# Side-chain swaps in a minibinder against a DUF4268 domain-containing protein

The target was a DUF4268 domain-containing protein.

Target sequence: MADRQMDEWDIAHGGLRSLSSREIKAFWDSYLARRNDPRIRHGSLYSRWRHVADDLVVSLYLTNRSVGLFVRGQRGEGFATTLNRLSAFEPGLGQALGVSLRGEYKLCYLHDHPVAMMDPANWSAAHVWLERQEEHFSKTLADIVVGA

Starting binder: DIIKLAKKLAKKSGVDDEIKEALEDIVKLIKENPKERKKFAKAFAFRLGEDNPDDDEVDKLVSELLDKVDA

A model of the two together, with the target as the first chain:
Amino acid sequence: MADRQMDEWDIAHGGLRSLSSREIKAFWDSYLARRNDPRIRHGSLYSRWRHVADDLVVSLYLTNRSVGLFVRGQRGEGFATTLNRLSAFEPGLGQALGVSLRGEYKLCYLHDHPVAMMDPANWSAAHVWLERQEEHFSKTLADIVVGA
Amino acid sequence: DIIKLAKKLAKKSGVDDEIKEALEDIVKLIKENPKERKKFAKAFAFRLGEDNPDDDEVDKLVSELLDKVDA
């Protein structure tokens, strides 16, 4: 096993499975049905956007092995603009969120949680985690950034 | 392997020049900060997908990139 070159077949069959687009959409459809919140809109295939303001978004995401969230601006707003805007509220905002503003390059306040997403038995717990974090981030941003 | 995928994407004829430039920037950042390579690649993947919603080619490339980040 040790010396053989890994190829795409070995990777696909020996370890990782990718979620299909259908599975990803099913996860988000279930989440949106649970949340029933019109402020949660489409981000990408992998993410849904909870708008705190027109230009301030909590992006909720999944990968094959995690769920998570980060803070961004609207489409077309560059990372540097978002970073500068949020930096005006430091260190208080980072302390209140419990996450570092610059913890992840190009994603503000990235916070994630390991979950084997290929197993749908894990989706209920993932939904609960995302809901709790989204509520925490959205309230904190509304209070500190929008309320200022 | 993340660098290989980024170079493959940069050579695709259907990929916007702005996306190609962003890929080059991410490759540079990974080389400068190899311990953080998965985080930089993840950040790029989400912004690529979110800035190009409902683009099947972009979704496919984001999927491939995220698979390598999770590996």

All structures and binding outcomes here were predicted by computation, and none was measured.

## Round 1

The starting binder, the first parent, received F46K, R47H, P53V and D67V and was predicted to bind far more weakly. The model could not place the variant reliably. In the parent, F46 on helix 3 had rested against target Y61, T63 and F70, while D67 on helix 4 hydrogen-bonded to target S18 and N64. A charge among aromatic rings and a valine at a polar site were both plausible liabilities.

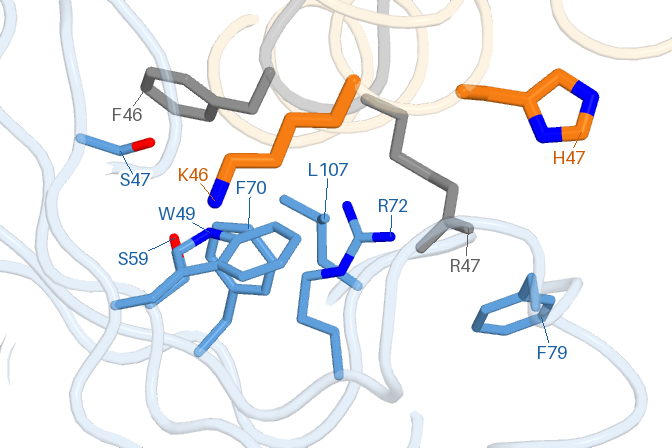
R47H and F46K overlaid on the parent's pose, with old side chains gray, new ones orange, and target residues including F70, R72 and F79 blue. Here and below, any dashes link polar atoms that lie close in one sampled model; the description keeps to bonds found in a majority of the models.

## Round 2

Together, K39L, P53A, S63N and D70S left the starting design far less likely to bind, by the model. No convincing complex emerged. Binder D70 had hydrogen-bonded to target T63 and the backbone of target N64 and R65. A short, neutral serine may have failed to replace it, although that swap was not tested alone.

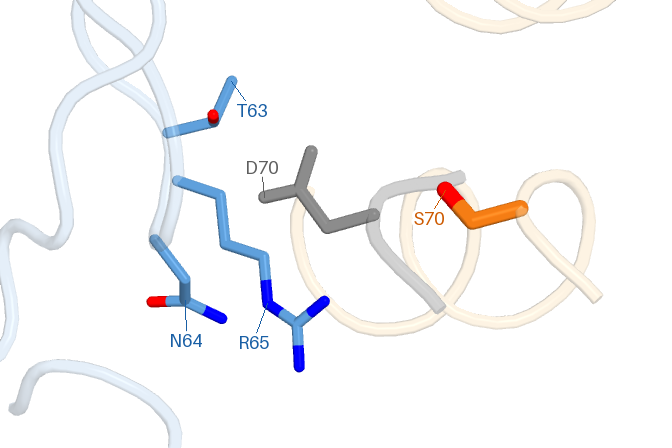
D70S laid onto the parent's pose beside target T63, N64 and R65.

## Round 3

With L29I and P53S, predicted binding was essentially unchanged, and the parent stayed. Either side chain at binder position 29 only grazed target K106. In the binder's loop, serine exchanged proline's packing against target R75 for a hydrogen bond, suggesting that proline was dispensable.

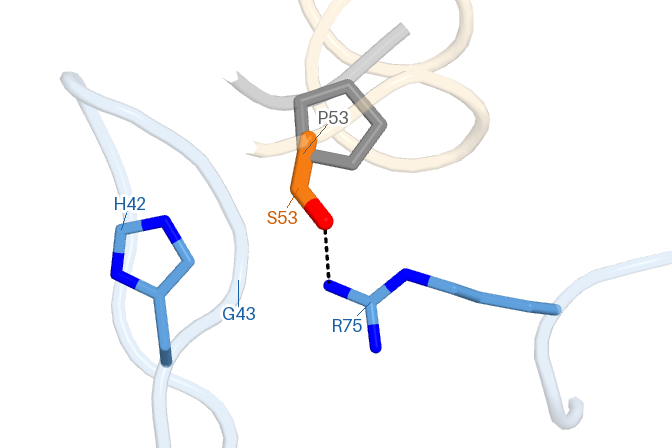
P53S near target H42, G43 and R75.

## Round 4

The pair E50N and D54V was computed to be strongly unfavorable, and the binder's placement became uncertain. Binder D54 had only brushed target H42, but E50 had hydrogen-bonded to target S47, W49 and S59 and formed a salt bridge with target R72. Losing that carboxylate seemed the likelier cause.

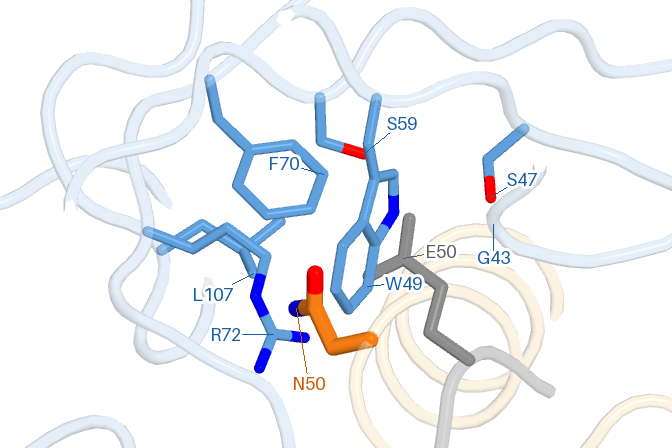
E50N among target S47, W49, S59 and R72.

## Round 5

Much weaker binding was predicted for K42P with P53T, and no reliable complex was found. Binder K42 had lain against target Y61 and paired with target D112. Proline removed the charge and, lacking a backbone NH, may also have distorted helix 3.

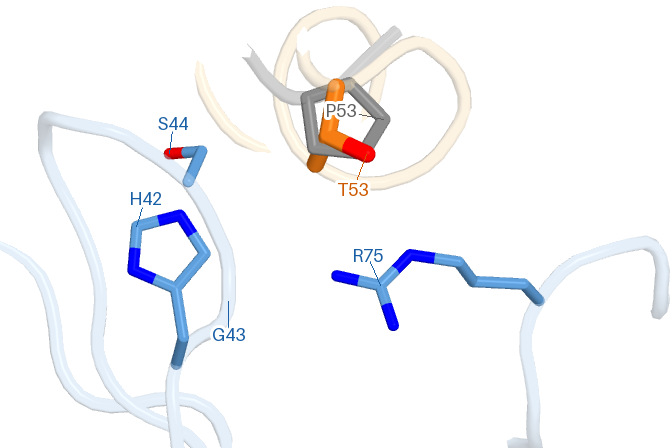
P53T beside target H42, S44 and R75.

## Round 6

The swaps A43G, F46L, E50D and D70E were computed to be favorable, and all four passed into a new parent.

Binder D50 kept the hydrogen bonds to target S47, W49 and S59 and the salt bridge to target R72, so a shorter acid apparently sufficed. L46 packed against target Y61 and L107, G43 made only glancing contacts, and the longer E70 added a hydrogen bond to target S66. Binder I26 and F44 now met target Y105, while binder S63 and L66 lost their hold on target Y46. The benefit could not be assigned to one swap.

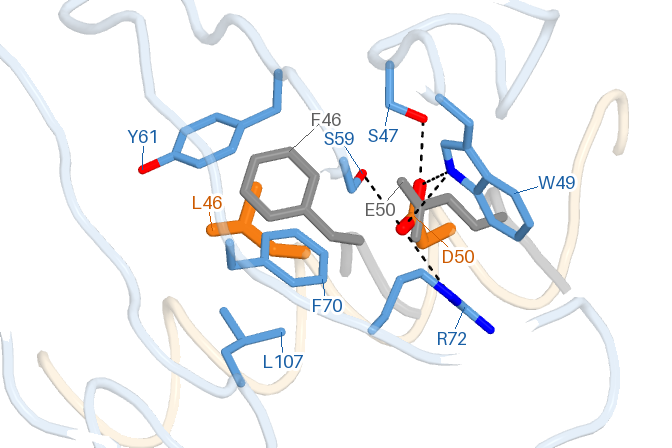
E50D and F46L with target W49, Y61, F70, R72 and L107.

## Round 7

Adding G43F and E70T made binding far less likely, by the model, which settled on no dependable arrangement. Binder G43 had sat close to target E104, Y105 and L107, where a phenyl ring might not fit. Threonine also lacked the reach and charge that E70 had offered target residues 63 to 66.

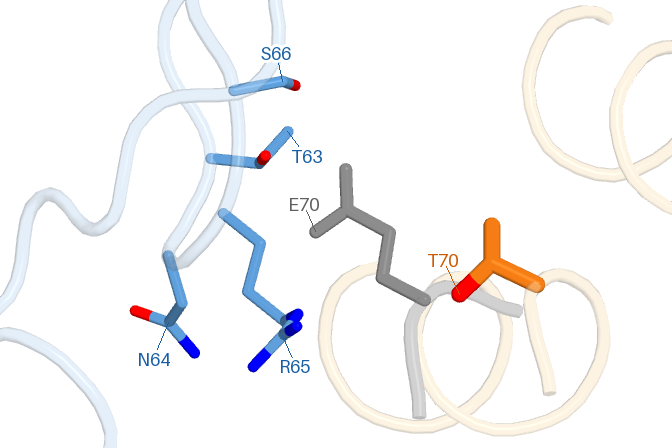
E70T superimposed on the parent's pose at target T63, N64, R65 and S66.

## Round 8

A variant carrying K42Y and D67T was predicted to bind more weakly. Binder Y42 touched target T63 and hydrogen-bonded to target S66, but the salt bridge to target D112 was gone. T67 kept a hydrogen bond to target N64 while merely packing against target S18. The new contacts apparently did not repay the lost polar ones.

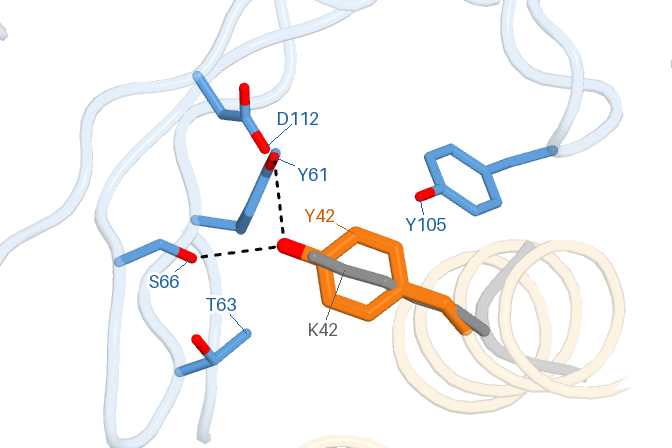
K42Y near target Y61, T63, S66 and D112.

## Round 9

Two tryptophan swaps, L29W and D50W, were computed to be highly unfavorable. No trustworthy complex resulted. Binder L29 had leaned on target Y105, and D50 had occupied the polar site beside target R72. A bulky, uncharged indole was probably a poor substitute for that acid.

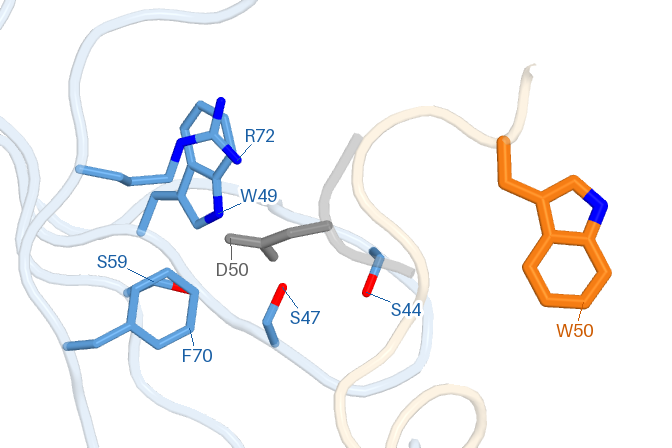
D50W laid onto the parent's pose among target S47, W49, S59 and R72.

## Round 10

Predicted binding fell sharply with R47D and D50N. Binder D47 turned a like-charge encounter with target R72 into a salt bridge, but surrendered arginine's hydrogen bonds to the backbone of target E77 and K106 and its packing against target F79 and L107. N50 retained the hydrogen bonds of D50 without its salt bridge, and the binder shifted. Offering target R72 an acid from another position seemingly could not offset these losses.

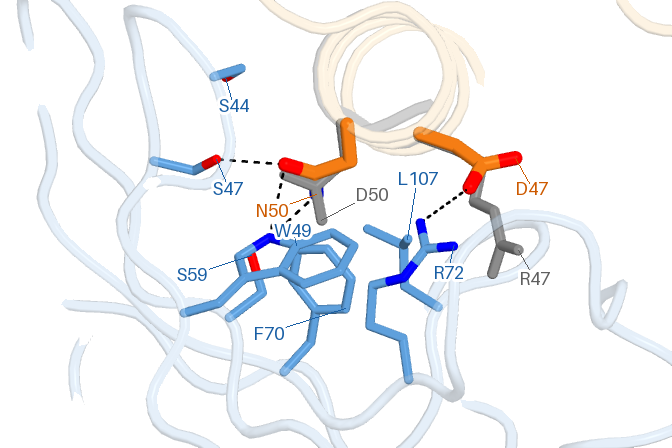
D50N and R47D with target S47, W49, S59 and R72.

## Round 11

The design bearing D54E and S63T was predicted to bind more tightly and became the parent. Binder E54 hydrogen-bonded to target H42, as D54 had. The clearer change was at target Y46, which gained a hydrogen bond with binder T63 and regained packing from binder L66. Threonine, which keeps serine's hydroxyl and adds a methyl group, may have seated helix 4 better, although neither swap was isolated.

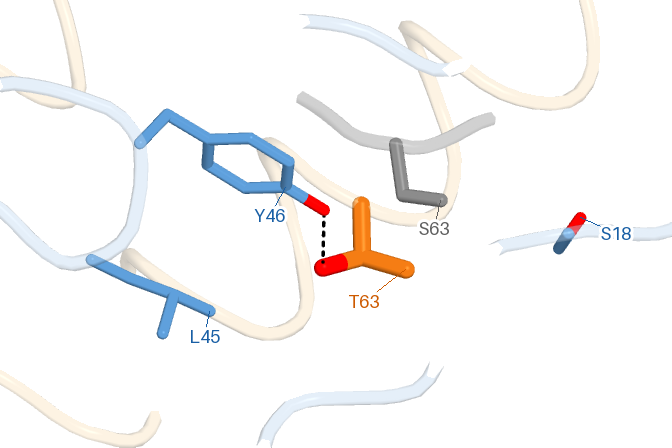
S63T beside target S18, L45 and Y46.

## Round 12

By the model, L46F with E70T was far less likely to bind. The restored binder F46 touched target Y46, F70 and L107 as well as Y61, so broader contact was no guarantee of improvement. Binder T70 hydrogen-bonded to target N64, but lost glutamate's side-chain bonds to target T63 and the neighboring backbone. That loss was a plausible cause, though the larger ring could have contributed.

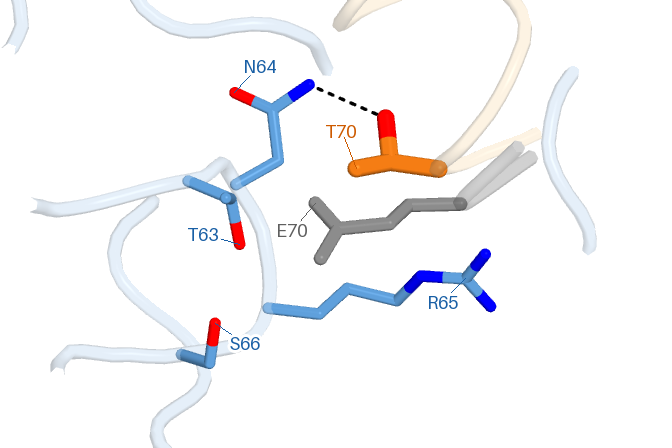
E70T against target T63, N64, R65 and S66.

## Round 13

The combination K39H, K42S, D50F and V62Y was computed to be very unfavorable and could not be positioned with confidence. It removed the charges that had paired with target D112 and R72, and phenylalanine could not reproduce the hydrogen bonds of binder D50. The parent's packing of K39 against target E104 and V62 against target Y46 may also have suffered.

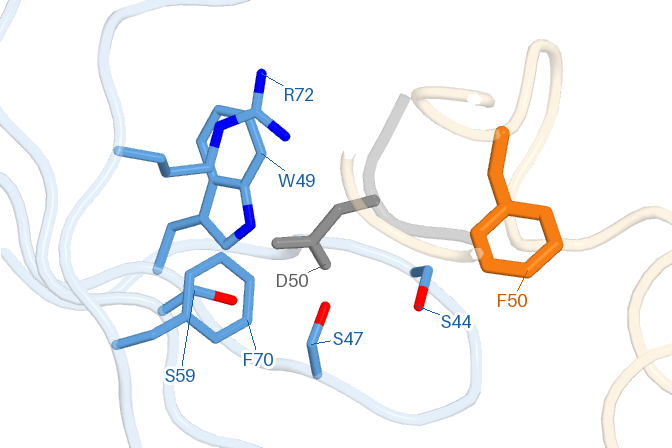
D50F overlaid on the parent's pose near target S47, W49, S59 and R72.

## Round 14

Tighter binding was predicted after A22E and L48V, and both were carried forward. On binder helix 2, A22 had made no lasting contact, whereas E22 lay against target G78 and F79 and hydrogen-bonded to the backbone of target F79 and A80. Those residues begin a helix, where exposed NH groups suit a carboxylate.

Binder I19 also gained packing against target G76 and G78, while binder K39 replaced I26, L29 and F44 against target Y105. Binder position 48 had no steady contact before or after, making E22 the likelier contributor.

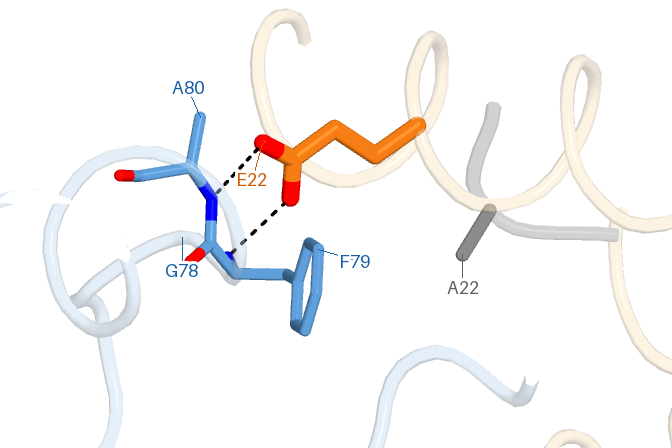
A22E at target G78, F79 and A80, with the old binder laid onto the new pose.

## Round 15

With E22L, R47W, D67N and E70D, the new parent became far less likely to bind, by the model. Binder N67 and D70 preserved their predecessors' hydrogen bonds. W47 packed against target F70, R72, F79 and L107 but gave up the bond to the backbone of target E77. L22 only skimmed target K106, and binder I19 left target G76 and G78, suggesting that helix 2 had lost its anchor.

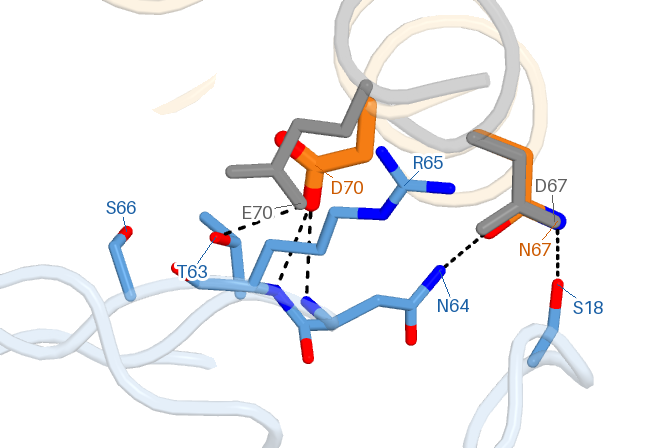
E70D and D67N near target S18, T63, N64 and R65.

## Round 16

The swaps E18T and K68E were predicted to weaken binding greatly. Binder position 18 went from grazing target T81 to grazing target G78, and position 68 had no steady contact either way, so their own contacts did not explain the drop. The effect may have been indirect: binder I19 and E22 lost packing in the target's 76 to 78 loop, although binder D25 gained a salt bridge to target K106.

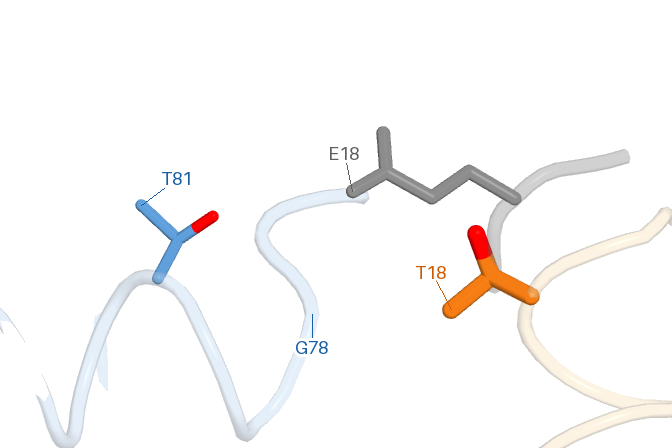
E18T beside target G78 and T81.

## Round 17

Pairing E22F with F40R was computed to be strongly unfavorable. Binder R40 hydrogen-bonded to the backbone of target E104, a residue F40 had packed against. F22 lay against target Y105 and K106, away from glutamate's former site. Binder E18 reached the backbone of target F79 instead, but apparently could not compensate. Binder I19 also lost its loop packing, and binder T63 its hydrogen bond to target Y46.

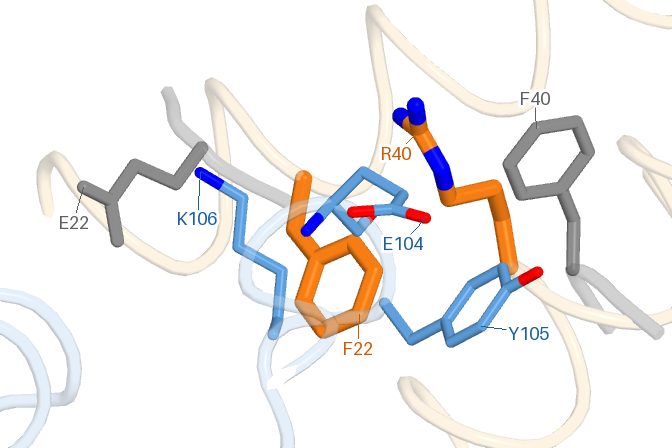
E22F and F40R near target E104, Y105 and K106, with the old binder laid onto the new pose.

## The final design and what the target favored

The best design came from round 14 and was predicted to bind far more tightly than the start. It carried A22E, A43G, F46L, L48V, E50D, D54E, S63T and D70E, and its interface was modelled with confidence.

Final binder: DIIKLAKKLAKKSGVDDEIKEELEDIVKLIKENPKERKKFAKGFALRVGDDNPEDDEVDKLVTELLDKVEA

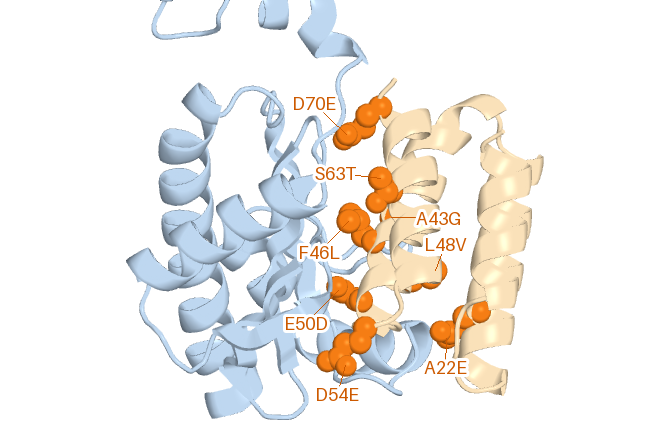
The final complex, with the target pale blue, the binder pale orange, and side chains that differ from the start as orange spheres.

The predictions favored acids at three binder positions. Aspartate or glutamate at 50 served target S47, W49, S59 and R72. An acid at 70 engaged target T63 and the adjacent backbone, and glutamate at 22 met the backbone of target F79 and A80.

Around these anchors, the favored design paired K42 with target D112 and D51 with target R72, while R47 bonded to the backbone of target E77 and D67 to target S18 and N64. Nonpolar binder side chains supplied packing: I19 on the target's 76 to 78 loop, L46 on target Y61, and V62 and L66 on target Y46, beside a hydrogen bond from binder T63.

The predictions argued against neutral replacements at binder positions 50 and 70, large hydrophobic residues at 22, and giving up K42 or R47. Every such variant fared worse in the model, though each also carried other swaps.